Nanobody design against an Anaerobacillus YtkA-like domain-containing protein

Target sequence: MRKFNLFMTFFIMVMVVTGCSTSNPPAEVQVTFLDDGQTISTNDFHTYTVQIKNKDGLALDVESVYMFMNMKMMNHPIEGTMNKVDTGLYEIDLPLAMSGDWYVDVSVTYKGETIVYEDFSITAEGPKQMEWMKGFNKDHK

Starting nanobody (VHH): QVQLVESGGGLVQAEGSLRLSCLVSGDILSDDAMGWYRQAPGKQREFVARITTERYIKYADSVRGRFTISKDNSKKTLYLQMGSLQPEDTAVYYCRLQLPNSYWGQGTQVTVSS

Co-folded model of the target and the binder:
Amino acid sequence: MRKFNLFMTFFIMVMVVTGCSTSNPPAEVQVTFLDDGQTISTNDFHTYTVQIKNKDGLALDVESVYMFMNMKMMNHPIEGTMNKVDTGLYEIDLPLAMSGDWYVDVSVTYKGETIVYEDFSITAEGPKQMEWMKGFNKDHK
Amino acid sequence: QVQLVESGGGLVQAEGSLRLSCLVSGDILSDDAMGWYRQAPGKQREFVARITTERYIKYADSVRGRFTISKDNSKKTLYLQMGSLQPEDTAVYYCRLQLPNSYWGQGTQVTVSS
């Protein structure tokens, strides 16, 4: 049936969660890539946003945040140091070289220690950008 | 455990308005990022709007100036005020809470007739 119900139906599904609690306390630094999983156009620079919080879920300032993006089958490294725009909130404008799946690594330096947060990605759509095929590092422009 | 429930969708004429709501069943903080996404049939889910704080809001270009995102932390509710609706806005709209883990609602249908 192709027709949708015109009346909104409120449905609450109660999921029975098995008793597997996490064995670890929340990490001292919690990193969220706010653009994770999004489809981004190659036509323009895009503003990427990272939010950093402490173990209590409160905004946390860190020494530095660095973004690195690339493709697994191609080498078009797109990277730079992110700018703080509010407590625990960091942004960077970066281009993309071509369509496809891009992995995103976020390196956070806090209390003299650097940790790389992986498992983030975006999907790029649009034309190849020949200018960026050899990479782009915002810190070296 | 966090659950998100959208409401406020429906059928509306072009140029009309709707207000979507998303009720969060768990604790949220004033700086927790929340957003709206939409998916039209046969298309990928696309970003619509995100609010982190009242002063930090982002819109997709296609909705800027027509939609307004807001949240009321005391009511644990995220809103999307949609104005100047067009048939291209027809989609299922999803609420998202962005913590280290992402939480999604089940969606609410918005249909804009010409």

The target site spans strand residues, including Gln30, His46, Gln51, Lys53, Asp86 and Leu89, and loop residues, including Leu34, Asp35 and Gly57. Numbering is sequential along each chain and follows no antibody scheme. All structures and binding effects here are computed, not measured. Each step makes replacements in the running best, initially the starting nanobody, and is compared with it.

Step 1. The Ala33Asn/Thr52Asn variant is predicted to bind the target far worse. Binder Ala33 in CDR1 originally rests on target Leu34, while Thr52 in CDR2 grazes Leu34 and Gln51. The variant has no reliable pose. Polar amides may suit this hydrophobic spot poorly, though neither replacement is isolated.

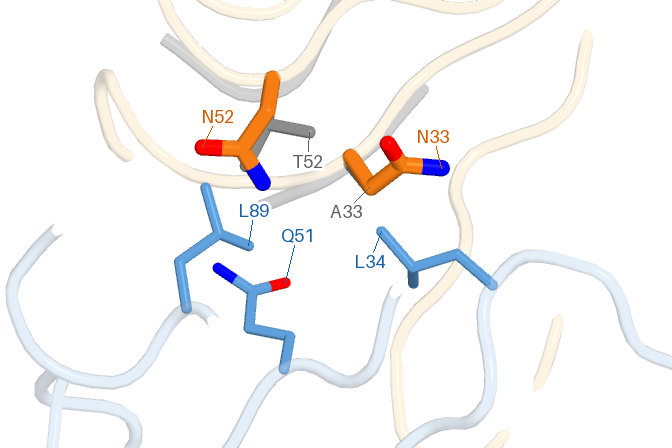
Ala33Asn/Thr52Asn, with old side chains gray, new ones orange and target Leu34, Gln51 and Leu89 blue. These views use one predicted model apiece and draw its polar contacts as dashes; only those that persist from model to model count as bonds in the text.

Step 2. For Tyr56Arg/Lys58Thr, predicted affinity comes out far behind. In CDR2, Tyr56 lies against target Val85 and Leu89 and hydrogen-bonds to Glu91. Lys58 forms a salt bridge with target Asp35 and hydrogen-bonds to His46 and the Thr47 backbone. Removing both leaves no dependable pose, and their shares of the loss cannot be separated.

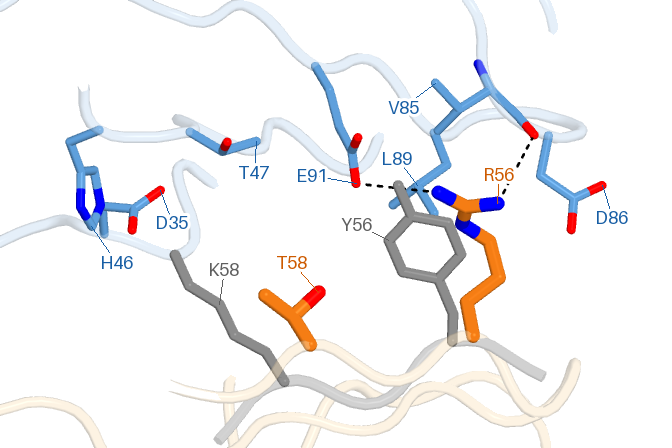
Tyr56Arg/Lys58Thr with target Asp35, His46, Thr47, Val85, Asp86, Leu89 and Glu91.

Step 3. With Thr52Ile/Lys58Asn, predicted binding increases. Ile52 packs against target Leu34 and Leu89, where threonine made little contact, while Asn58 keeps none of the lysine's partners. Binder Tyr56 gains a hydrogen bond to target Asp86, and framework Tyr37 and Gln44 lose target Gln38 and Thr39. The hydrophobic packing plausibly outweighs the losses. Both replacements carry forward.

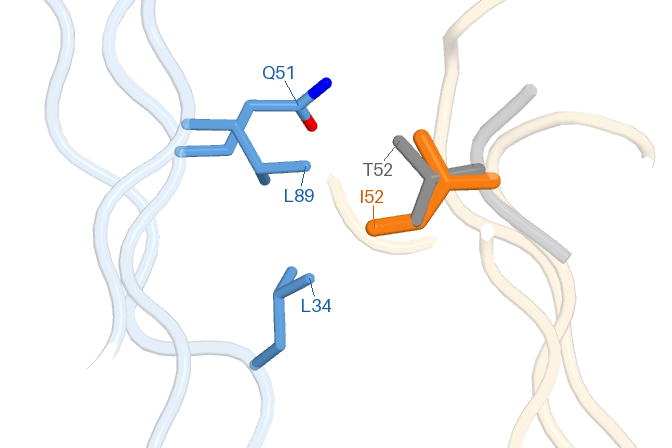
Thr52Ile with target Leu34, Gln51 and Leu89.

Step 4. The Arg55Lys variant is predicted to bind more avidly than the running best. Arg55 in CDR2 forms a salt bridge with target Asp86, whereas Lys55 has no lasting target partner. The contacts do not explain the gain. Lys55 is kept.

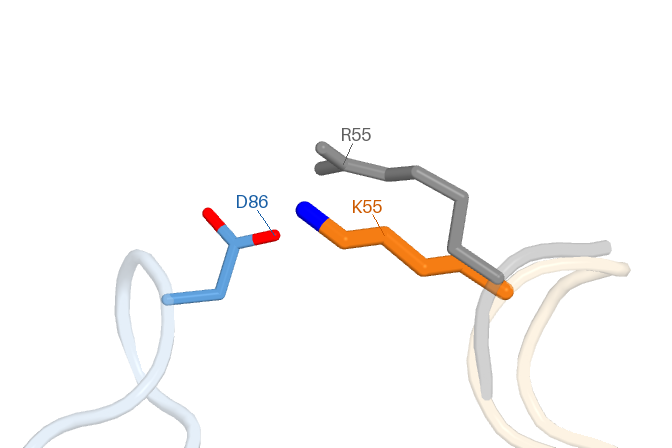
Arg55Lys with target Asp86.

Step 5. With Asp31Thr/Ile52Val, the modelled complex seems more loosely bound. In CDR1, Thr31 gives up the aspartate's salt bridge to target Lys53, although it adds backbone-mediated hydrogen bonds with Lys53 and Gly57. The shorter Val52 reaches target Leu89 but no longer Leu34. Binder Tyr56 trades target Val85 and Asp86 for Thr49. Either replacement could be responsible, and neither is kept.

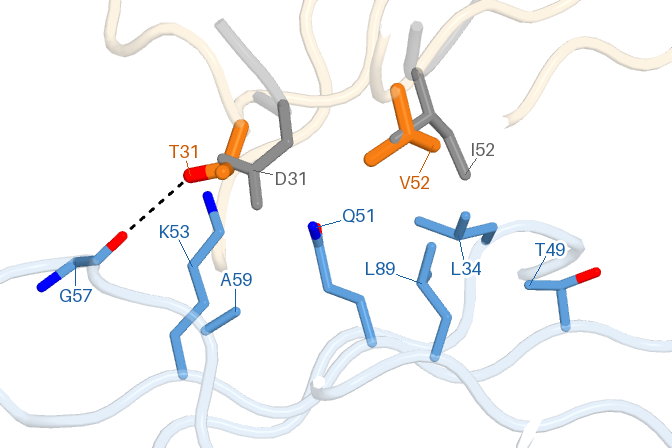
Asp31Thr/Ile52Val with target Leu34, Gln51, Lys53, Gly57 and Leu89.

Step 6. The Arg96Met variant is expected to bind worse. Arg96 in CDR3 only brushes target Asp36, and methionine makes no stable contact. A longer-range attraction between the opposite charges may be lost, but the direct contacts explain little. Arg96 stays.

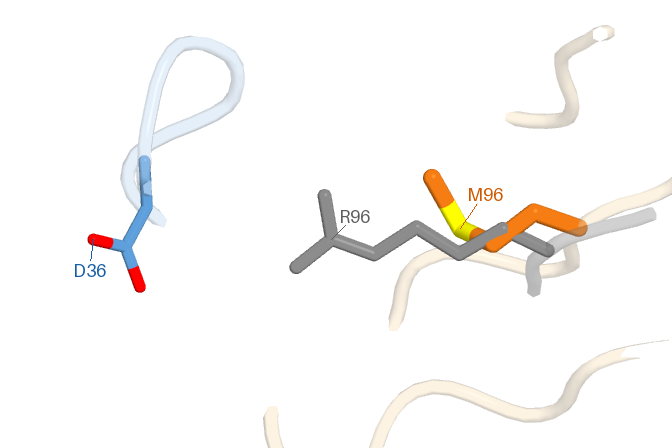
Arg96Met with target Asp36.

Step 7. The computed affinity of Arg50Met falls far behind the running best. Arg50 in CDR2 packs against target Leu34, hydrogen-bonds to its backbone and pairs with Asp35. Methionine retains only the packing. Nearby, binder Ala33 loses target Leu34, Ile52 loses Leu89 and Tyr56 loses its bond to Asp86, suggesting that arginine also helps seat its neighbours.

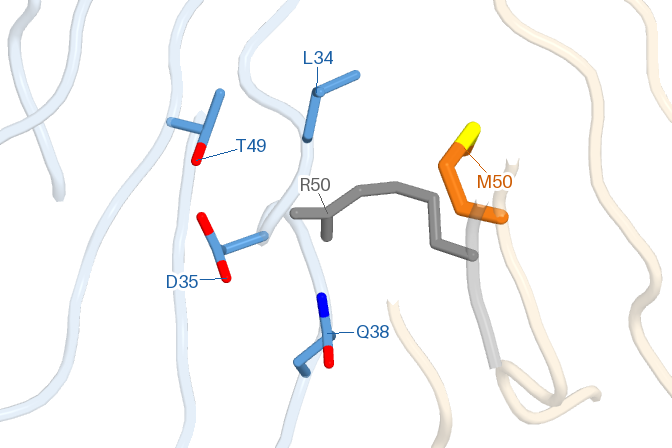
Arg50Met with target Leu34, Asp35, Gln38 and Thr49.

Step 8. Asp31Thr/Pro100Arg brings a large predicted decrease in binding. Thr31 again lacks the salt bridge to target Lys53. In CDR3, Pro100 sits against target Gln30, which Arg100 scarcely reaches. Binder Tyr56 also loses its hydrogen bond to target Asp86. The pair does not reveal the cost of losing proline alone.

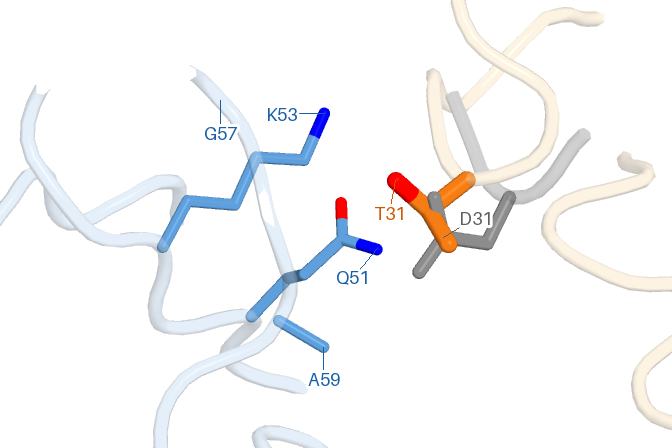
Asp31Thr with target Gln51, Lys53, Gly57 and Ala59.

Step 9. The Tyr56Met variant is expected to bind far less avidly. In the running best, Tyr56 covers target Asp86 and Leu89 and hydrogen-bonds to Asp86 and the Val85 backbone. Met56 touches only Val85. Hydrophobicity alone appears insufficient where tyrosine supplies both a broad ring and a hydroxyl.

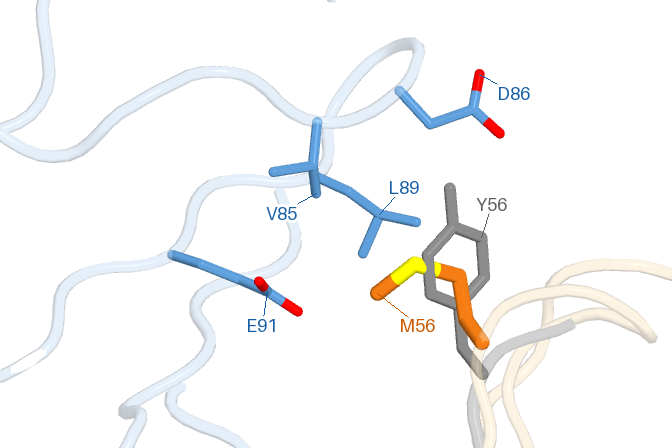
Tyr56Met with target Val85, Asp86, Leu89 and Glu91.

Step 10. With Asn58Lys, the predicted complex seems more tightly bound. Asparagine has no steady partner, while the longer, charged lysine recovers the salt bridge to target Asp35 and the hydrogen bonds to His46 and the Thr47 backbone. Binder Gln98 loses its packing on target Thr32. This reversion is kept, and it suggests that the gain in step 3 came from Ile52.

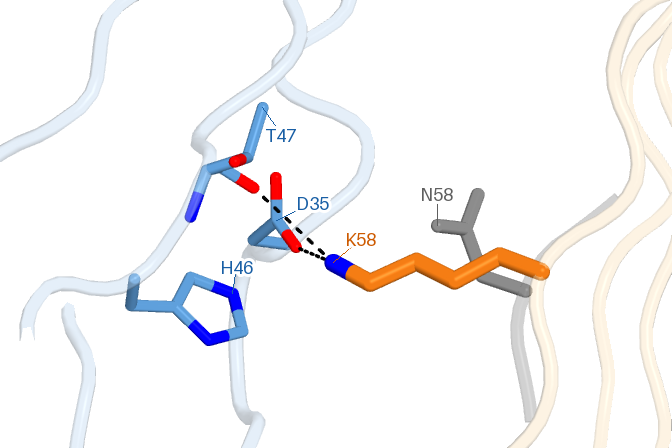
Asn58Lys with target Asp35, His46 and Thr47.

Step 11. The Leu29Tyr/Ile52Leu variant is predicted to bind worse. In CDR1, Tyr29 lies against target Gly57 as leucine did and adds a hydrogen bond to the Asp56 backbone. Leu52 meets target Leu34 and Leu89 just as isoleucine did. These contacts do not account for the decline, and both replacements are dropped.

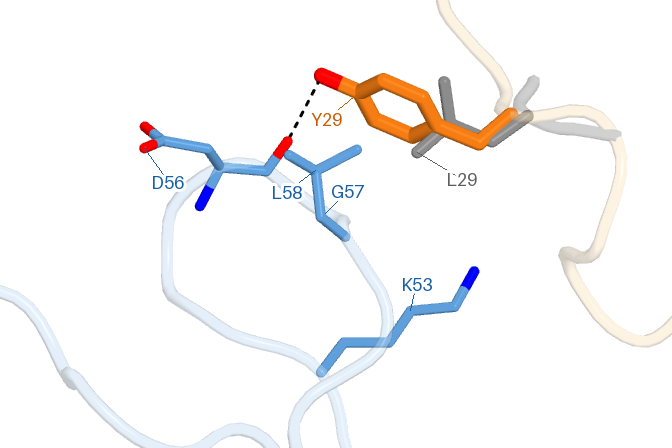
Leu29Tyr with target Lys53, Asp56, Gly57 and Leu58.

Step 12. For Ala33Gly/Tyr56Gln, modelled affinity comes out far behind. Glycine removes the methyl group resting on target Leu34, and glutamine removes the ring covering Asp86 and Leu89. No trustworthy pose emerges. Both losses could matter, and neither is tested alone.

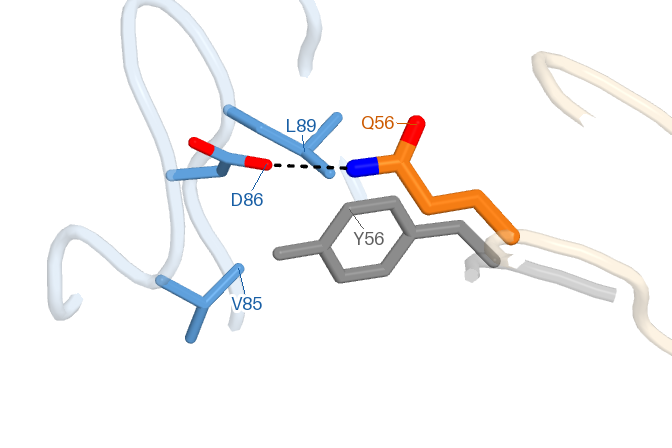
Tyr56Gln with target Val85, Asp86 and Leu89.

Step 13. Ile52Trp gives a large decrease in predicted binding. Isoleucine fits against target Leu34 and Leu89, but the tryptophan variant cannot be placed with confidence. Its rigid double ring is probably too bulky for the space.

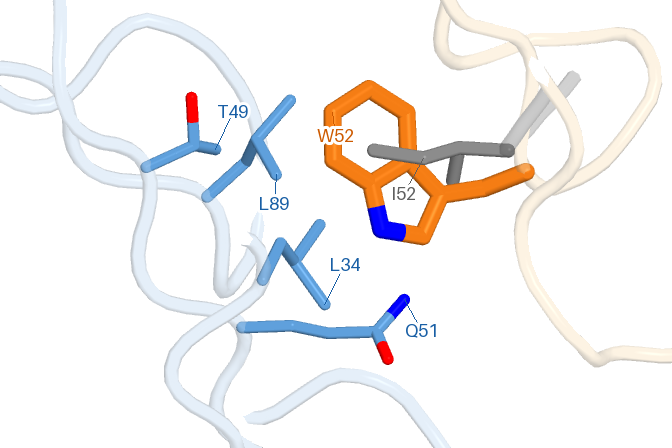
Ile52Trp with target Leu34, Thr49, Gln51 and Leu89.

Step 14. The Lys58Leu variant is predicted to bind much less avidly. Leucine loses the lysine's links to target Asp35, His46 and Thr47 and forms none of its own. Like asparagine, it lacks the reach and positive charge that this polar patch appears to favor.

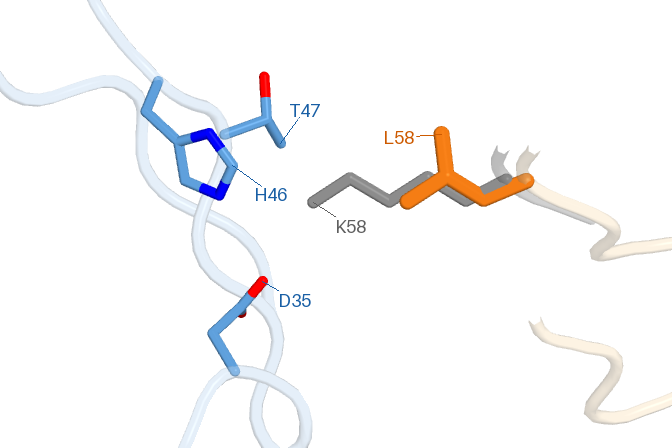
Lys58Leu with target Asp35, His46 and Thr47.

Step 15. With Ala33Val, the computed complex seems far more loosely bound. Valine contacts target Leu34 as alanine did, but binder Lys58 and Gln98 lose their hydrogen bonds to the backbones of target Thr47 and Leu34, respectively. The branched side chain may hold the surfaces apart.

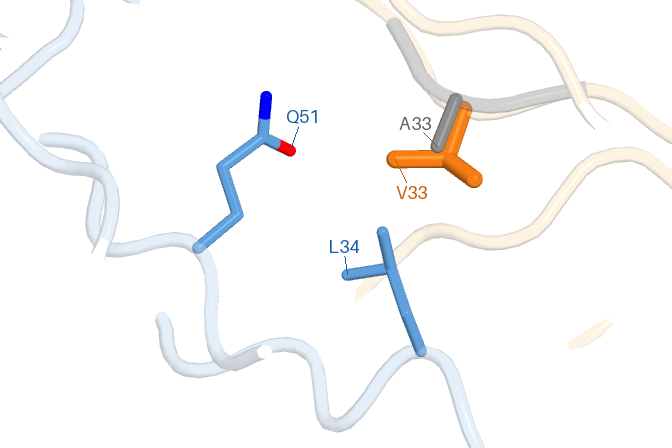
Ala33Val with target Leu34 and Gln51.

Step 16. The Asp31Thr variant is expected to bind far worse. Threonine preserves the backbone hydrogen bond with target Gln51, but the salt bridge to Lys53 disappears and the pose shifts. The negative charge seems to help anchor CDR1, consistent with the declines in steps 5 and 8.

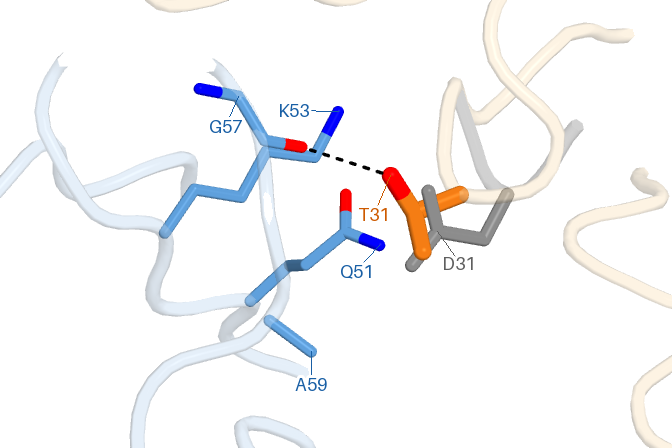
Asp31Thr with target Gln51, Lys53, Gly57 and Ala59.

The overall best, from step 10, differs from the start by Thr52Ile/Arg55Lys. It has a confidently modelled interface and is predicted to bind far better than the starting nanobody.

Final sequence: QVQLVESGGGLVQAEGSLRLSCLVSGDILSDDAMGWYRQAPGKQREFVARIITEKYIKYADSVRGRFTISKDNSKKTLYLQMGSLQPEDTAVYYCRLQLPNSYWGQGTQVTVSS

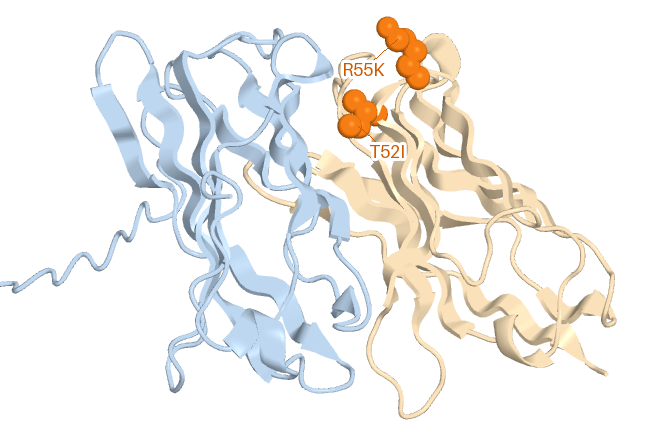
The final complex, with the target pale blue, the binder pale orange and side chains that differ from the start as orange spheres.

The predictions favor closely fitted packing around target Leu34 and Leu89, with small Ala33, medium-sized hydrophobic Ile52 and aromatic Tyr56, whose hydroxyl can also hydrogen-bond. Binder Arg50 and Gln98 lie against Leu34 too. Arginine is preferred to methionine at position 50, although its polar contacts are absent from the final model.

Around this core, the predictions favor complementary charges: binder Asp31 and Asp32 facing target Lys53, and binder Lys58 reaching target Asp35, His46 and Thr47. They also prefer Lys55 and Arg96, for reasons the contacts leave unclear. The changes to avoid are extra bulk at position 33, a large ring at 52, loss of tyrosine at 56, and the neutral replacements tried at 31, 50, 58 and 96.